Q: A lone lysine stands out among the many aromatic and aliphatic residues of this site on the DUF1579 domain-containing protein.

The target sequence is: MARLIDIASAPTTPFEPTNHHTRLVALAGLWEGQTTTWLDPNAPAEESRIEMRVESVLGGRFLRIQYASVIIGKPHAGEMLVAYEKDEQRYSLAWIDSFHTGSALMLSTGTRAPSVDGAISVLGSYAAGDQRWGWRTVIHPHPERLVIEAVNIAPDGTEYPALKTQLARV

The starting binder, a nanobody, is: EVKLVESGGGLVQPGGSLRLSCAASGSLAALSDIGWYRQTPGKQRDLVADISSDGSTYYGDSVKGRFTISRDNTKNTVYLQMNSLKPEDTAVYYCYGHYGMKFFYWGQGTQVTVSS

Predicted complex (target, then binder):
Amino acid sequence: MARLIDIASAPTTPFEPTNHHTRLVALAGLWEGQTTTWLDPNAPAEESRIEMRVESVLGGRFLRIQYASVIIGKPHAGEMLVAYEKDEQRYSLAWIDSFHTGSALMLSTGTRAPSVDGAISVLGSYAAGDQRWGWRTVIHPHPERLVIEAVNIAPDGTEYPALKTQLARV
Amino acid sequence: EVKLVESGGGLVQPGGSLRLSCAASGSLAALSDIGWYRQTPGKQRDLVADISSDGSTYYGDSVKGRFTISRDNTKNTVYLQMNSLKPEDTAVYYCYGHYGMKFFYWGQGTQVTVSS
Repeated sequence: MARLIDIASAPTTPFEPTNHHTRLVALAGLWEGQTTTWLDPNAPAEESRIEMRVESVLGGRFLRIQYASVIIGKPHAGEMLVAYEKDEQRYSLAWIDSFHTGSALMLSTGTRAPSVDGAISVLGSYAAGDQRWGWRTVIHPHPERLVIEAVNIAPDGTEYPALKTQLARV
Repeated sequence: EVKLVESGGGLVQPGGSLRLSCAASGSLAALSDIGWYRQTPGKQRDLVADISSDGSTYYGDSVKGRFTISRDNTKNTVYLQMNSLKPEDTAVYYCYGHYGMKFFYWGQGTQVTVSS
């Protein structure tokens, strides 16, 4: 007998949320919008339609974000798992994407954030040949309009816009 | 740093063939994907084909079965064999490549014109 497991509804022990967890849970739902992608600093940005499903999982411990879109004419999909780590008092984000990260999982972490304030900003990195580049993800949580941005950071610290996703509730 | 230079474009009659080449100044093995886009004036860029470092290929729906992409790492070159050409294939063809999430590299383009 096979059973379906859905971590959005699976029973777990109780979890006592912080204000950070509560504001993440408020983002749950279905979203749609547009992603602007800067493929080259010297070329026009590309736009694509995106659909996103946001779920609170494991009793409100994490936010699971799943999405599908198109980039450079190829379908791609991805997932982000967003946490507020109580003991570390910081946000973190794990990211997988069939185009952007390929077979890698990118972990990004924020600085200490003991109180709810402004946008969620987390920093990760990736290898590009012999170089290591930074990748910053910024989430602007708003109950009716969700904006997620990404910034590419060269080894010398120069920042370039990479992605901007602007979403409204379905 | 990789630079990409396209060649092989031209004028061809419907049903004809052309072979495009994309010569890279750096190692092709360092790129995650390398391939071809095309641009018709007034339209968004249309993916033609690409090939990953492991040899996996992807083709746009409008060219499947007619075009073949291949790479030769010893010559640092990617080829696009275009058969059964149609007037709808008329465009500027751009070679592109990228490393993971780093910026894309683009050539300057080569014109392909399919007309009687």

How is each substitution judged?

A: Structures and outcomes alike come from computational prediction, with nothing measured. Each trial is compared with the parent sequence, the best design so far, which changes only when a trial improves on it. Numbering is sequential along each chain, not by an antibody scheme.

Q: Should I prioritize F103->L, in CDR3, when choosing binders to make?

A: No particular reason; predicted binding is unchanged. Leucine gives up the ring's packing against target L39, D40, W133 and Y160, but binder W106 picks up the first two, perhaps compensating.

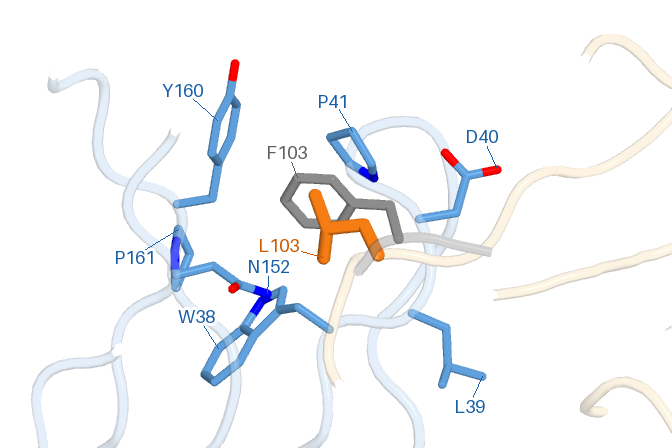
F103->L near target L39, D40 and P41, with the old side chain gray, the new one orange and target residues blue. Dashes in these pictures mark polar contacts in a single prediction; the text goes by what most predictions agree on, which may be fewer bonds.

Q: I'm thinking about D50->H in CDR2. Worth it?

A: Probably not; binding is predicted to fall sharply. Aspartate forms a salt bridge with that lysine, target K74. With histidine, which is mostly uncharged, no reliable binding arrangement emerges, suggesting the charge pair is an anchor.

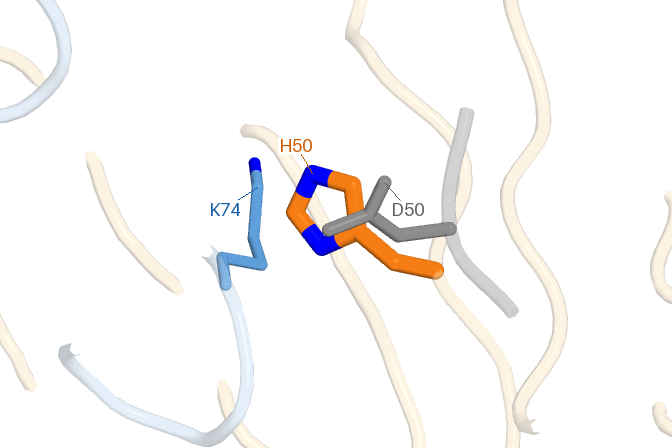
D50->H beside target K74.

Q: Would Y58->D, also in CDR2, make a stronger or weaker binder?

A: Much weaker, by prediction. Tyrosine lies against target K74 and P75, while the aspartate variant cannot be placed with confidence. An acid apparently cannot replace that packing, even near a lysine.

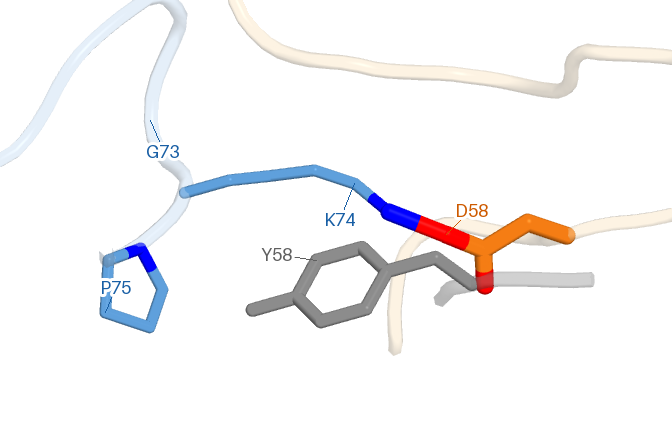
Y58->D near target G73, K74 and P75.

Q: Does K102->R, in CDR3, improve or worsen binding?

A: Neither; it looks neutral in the prediction. Lysine touches target A128 and W133 and hydrogen-bonds to Y126 and Q131. Arginine keeps the charge and rests on target Y126 and W133, so those bonds seem dispensable.

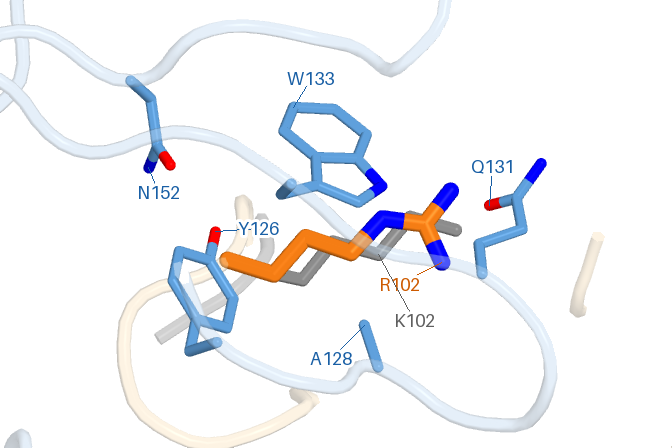
K102->R near target Y126, Q131 and W133.

Q: True or false: Y58->F with M101->L binds less tightly than the parent sequence.

A: False; predicted binding is roughly equal. Phenylalanine still covers target K74 and P75 without the hydroxyl. Leucine, in CDR3, retains methionine's contacts with target W95, H100, Y126 and W135, though not M106.

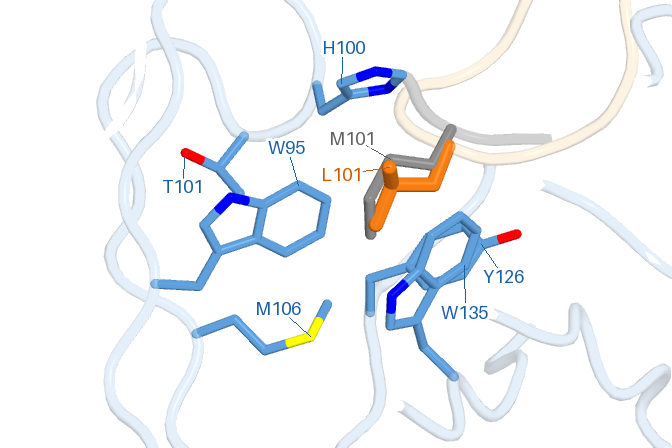
M101->L among target W95, M106, Y126 and W135.

Q: Should I prioritize K102->F with F104->V, both in CDR3?

A: Yes; predicted binding rises, and this becomes the parent sequence. The binder shifts, and F102 settles among target T37, W38, L39, H100, W135, A162 and L163, a largely nonpolar pocket that plausibly suits a ring. Valine keeps target L39 and I72 but loses F99 and a backbone hydrogen bond to L39. This trial isolates neither substitution.

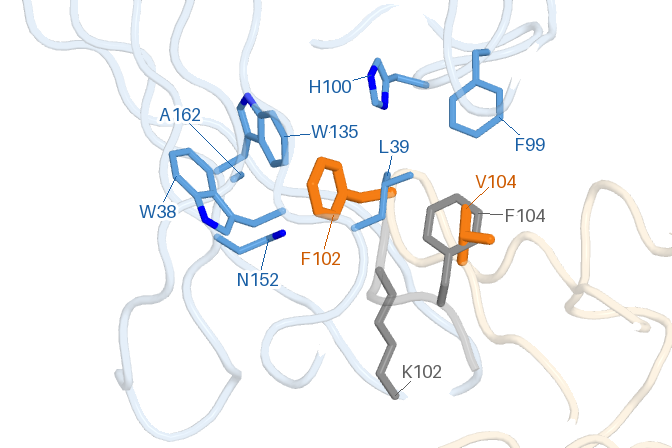
K102->F and F104->V near target W38, L39, F99 and W135.

Q: Is D33->H in CDR1, with H98->Y in CDR3, worth it?

A: Probably not; binding is expected to fall. Tyrosine adds target I72 to the existing F99 contact, but position 33 loses its salt bridge and only grazes target K74. Hydrogen bonds from binder Y96 and Y99 also disappear. Either substitution could be responsible.

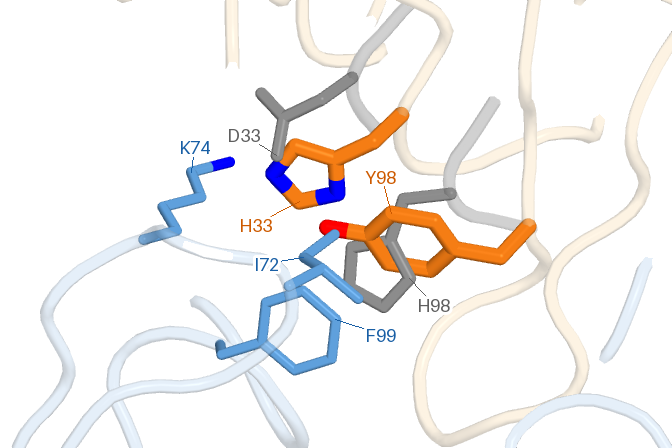
D33->H and H98->Y near target I72, K74 and F99.

Q: With F103->Q and V104->F, would you call the binder stronger or weaker?

A: Stronger, as modelled, and both carry forward. Glutamine hydrogen-bonds to target Y126, where phenylalanine only packed, and touches A128 and W133. The restored binder F104 regains target F99, while binder F102 gains a backbone hydrogen bond to target N152. The credit cannot be divided here.

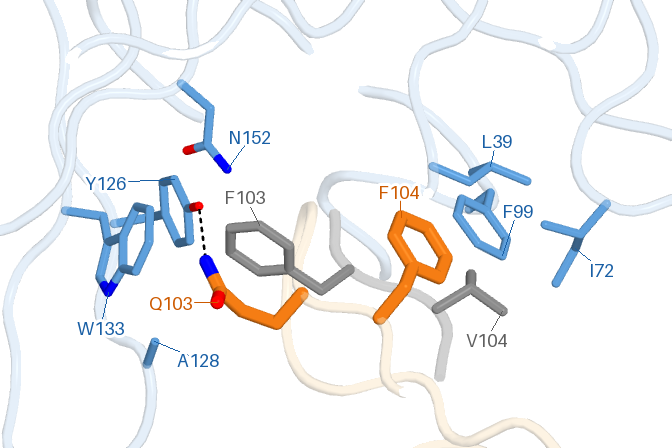
F103->Q and V104->F near target L39, F99, Y126 and W133.

Q: Can you tell me whether Y58->R with M101->R improves or worsens binding?

A: It greatly worsens predicted binding. Binder R58 hydrogen-bonds to the target backbone at I72 and G73 but puts positive charge beside K74. The binder moves, and its R101 loses methionine's contacts with target H100, M106, Y126 and W135. Repulsion and lost nonpolar packing may both contribute.

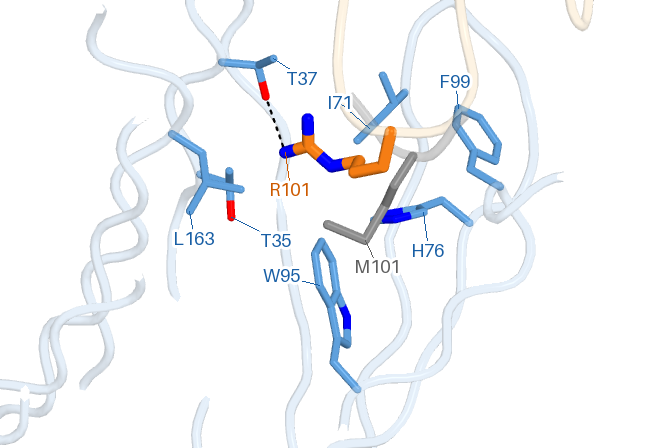
M101->R near target T37, I71, W95 and F99, with the old binder laid onto the new pose.

Q: True or false: F104->N binds less tightly than the parent sequence.

A: True, according to the prediction. Asparagine hydrogen-bonds to the backbone of target L39 but loses target F99, and the polar bond apparently does not repay the missing aromatic contact.

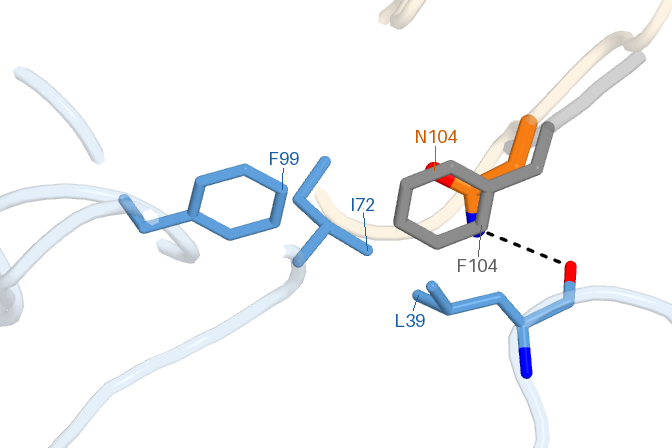
F104->N near target L39, I72 and F99.

Q: Should Y58->P with F102->K be a priority?

A: No; predicted binding falls steeply, with no dependable model of the complex. One ring leaves target K74 and another leaves the pocket by target W135 and L163, so their effects cannot be separated.

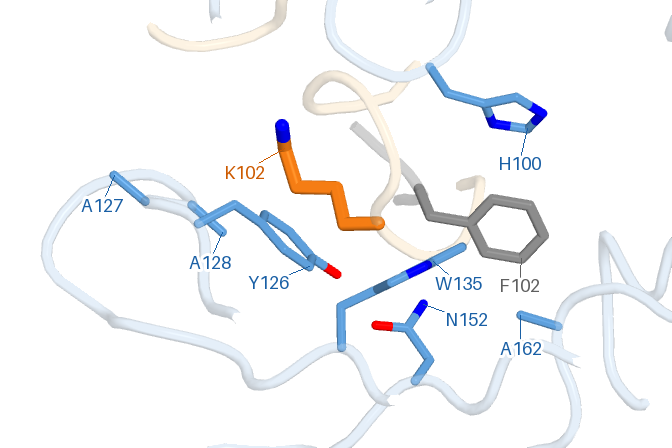
F102->K near target H100, W135 and N152.

Q: What about Q103->V? Worth it?

A: Not for binding; no change is expected. Valine still touches target Y126 and W133 without glutamine's hydrogen bond, which suggests that bond contributes little.

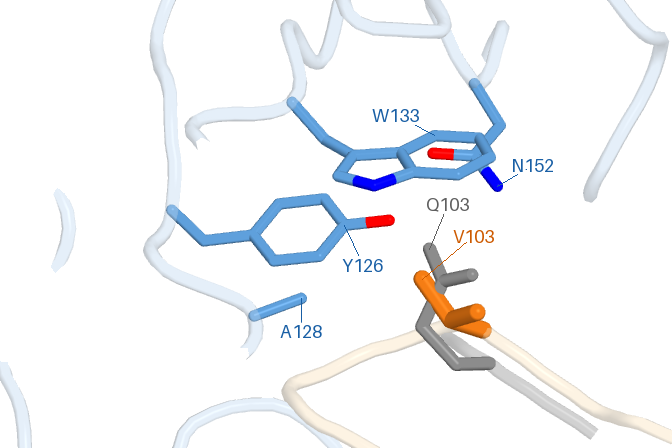
Q103->V near target Y126, A128 and W133.

Q: Would Y99->F, in CDR3, be stronger or weaker?

A: Neither; computed binding is comparable. The ring stays against target A128 and G129, and losing the hydrogen bond to the G129 backbone has no evident cost.

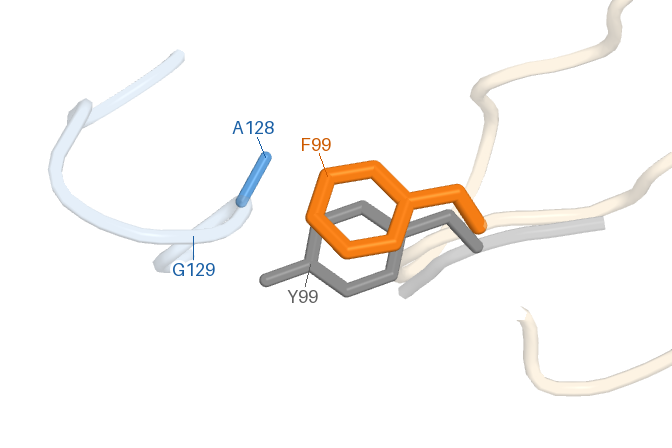
Y99->F beside target A128 and G129.

Q: Does F104->L improve or worsen binding?

A: It worsens predicted binding considerably. Leucine keeps target L39 but loses F99, so hydrophobicity alone seems insufficient. The contacts do not explain why it fares worse than asparagine.

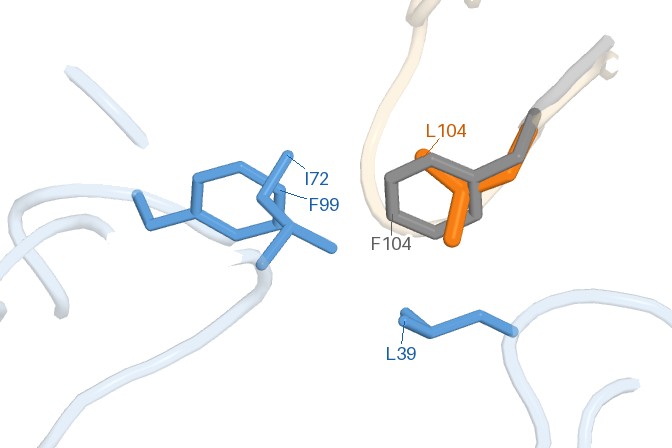
F104->L near target L39, I72 and F99.

Q: True or false: F102->V binds less tightly than the parent sequence.

A: True, and by a wide predicted margin. Valine retains target H100, W135 and A162 but no longer reaches T37 or L163. It probably leaves the pocket underfilled.

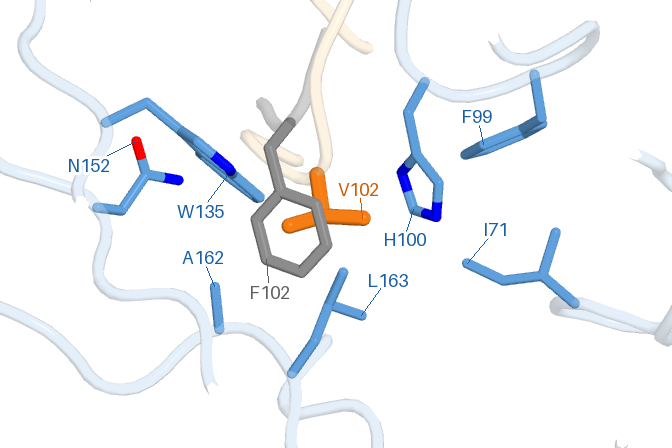
F102->V near target H100, W135, A162 and L163.

Q: Should I prioritize G100->N in CDR3?

A: Yes; predicted binding rises, and it joins the parent sequence. Glycine only brushes target H100, whereas asparagine hydrogen-bonds to the backbone of target A127. Binder M101 also gains a backbone-to-backbone bond with target H100. These seem to outweigh losing binder D33's salt bridge and binder Y99's contacts with target G129.

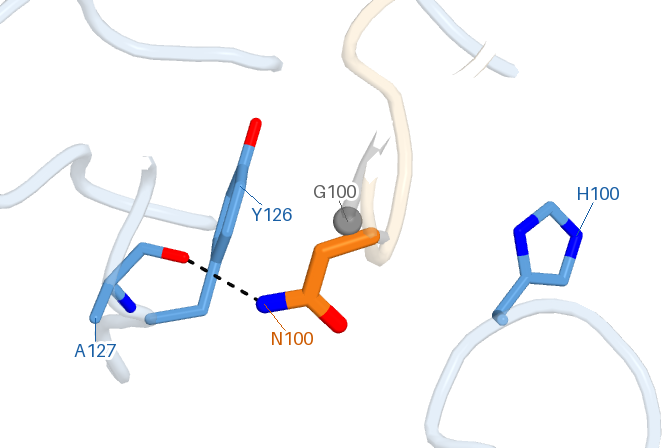
G100->N near target H100, Y126 and A127.

Q: I'm considering L28->I in CDR1 with N100->H. Worth it?

A: Probably not; a drop in binding is predicted. Isoleucine loses leucine's hold on target A128 and G129. Histidine lies along target Y126 to A128 and trades the A127 backbone bond for one to G129. Either change could account for the drop.

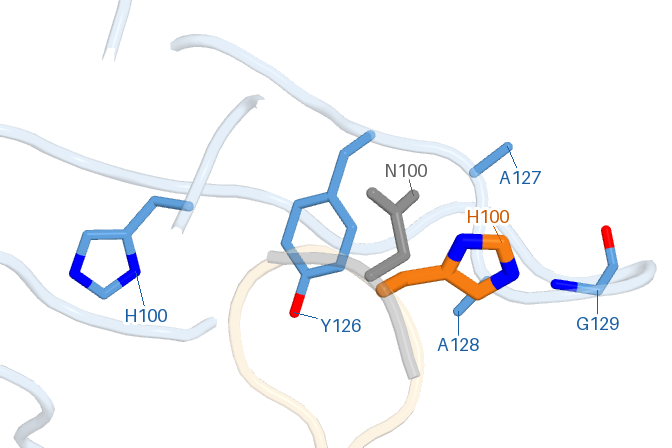
N100->H near target Y126, A127, A128 and G129.

Q: If Y58->L and F102->Y were made, would the binder be stronger or weaker?

A: Weaker, in the prediction. Leucine still touches target K74, and tyrosine keeps the pocket contacts while adding hydrogen bonds to the backbone of target W38 and A162. The contacts do not explain the loss, though burying a hydroxyl or removing the ring at 58 might.

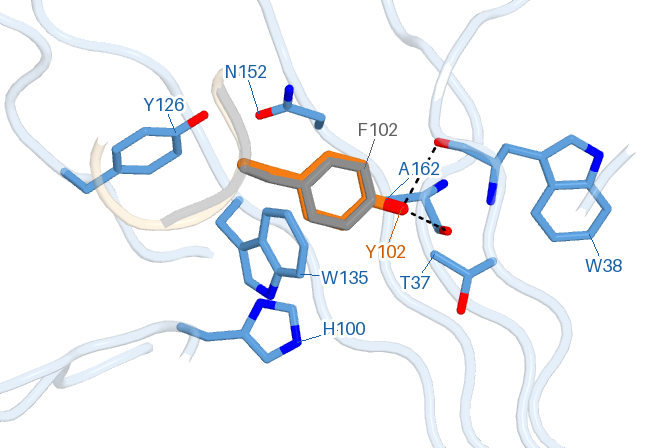
F102->Y among target W38, W135, N152 and A162.

Q: Which design is best overall?

A: The one carrying G100->N, K102->F and F103->Q, with position 104 back at phenylalanine. It has a confidently modelled interface and is predicted to bind far better than the start.

Its sequence is: EVKLVESGGGLVQPGGSLRLSCAASGSLAALSDIGWYRQTPGKQRDLVADISSDGSTYYGDSVKGRFTISRDNTKNTVYLQMNSLKPEDTAVYYCYGHYNMFQFYWGQGTQVTVSS

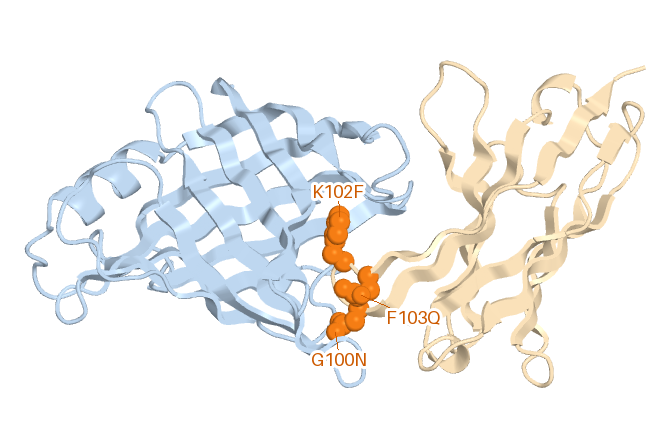
The final complex, with the target pale blue, the binder pale orange and side chains that differ from the start as orange spheres.

Q: What does this target want from a binder?

A: The predictions favor two CDR3 phenylalanines: one at 102, filling the pocket by target W135 and L163, and one at 104, against target L39 and F99. They also favor asparagine at binder position 100, reaching the target backbone, and a nonpolar side chain such as methionine at 101. Around target K74, they favor aspartate at binder position 50 and probably an aromatic ring at 58. Binder position 103 is tolerant, and 99 can spare its hydroxyl. They argue against shrinking 102 or 104, removing the acid at 50 or adding one at 58, and, less certainly, placing arginine at 58 or 101.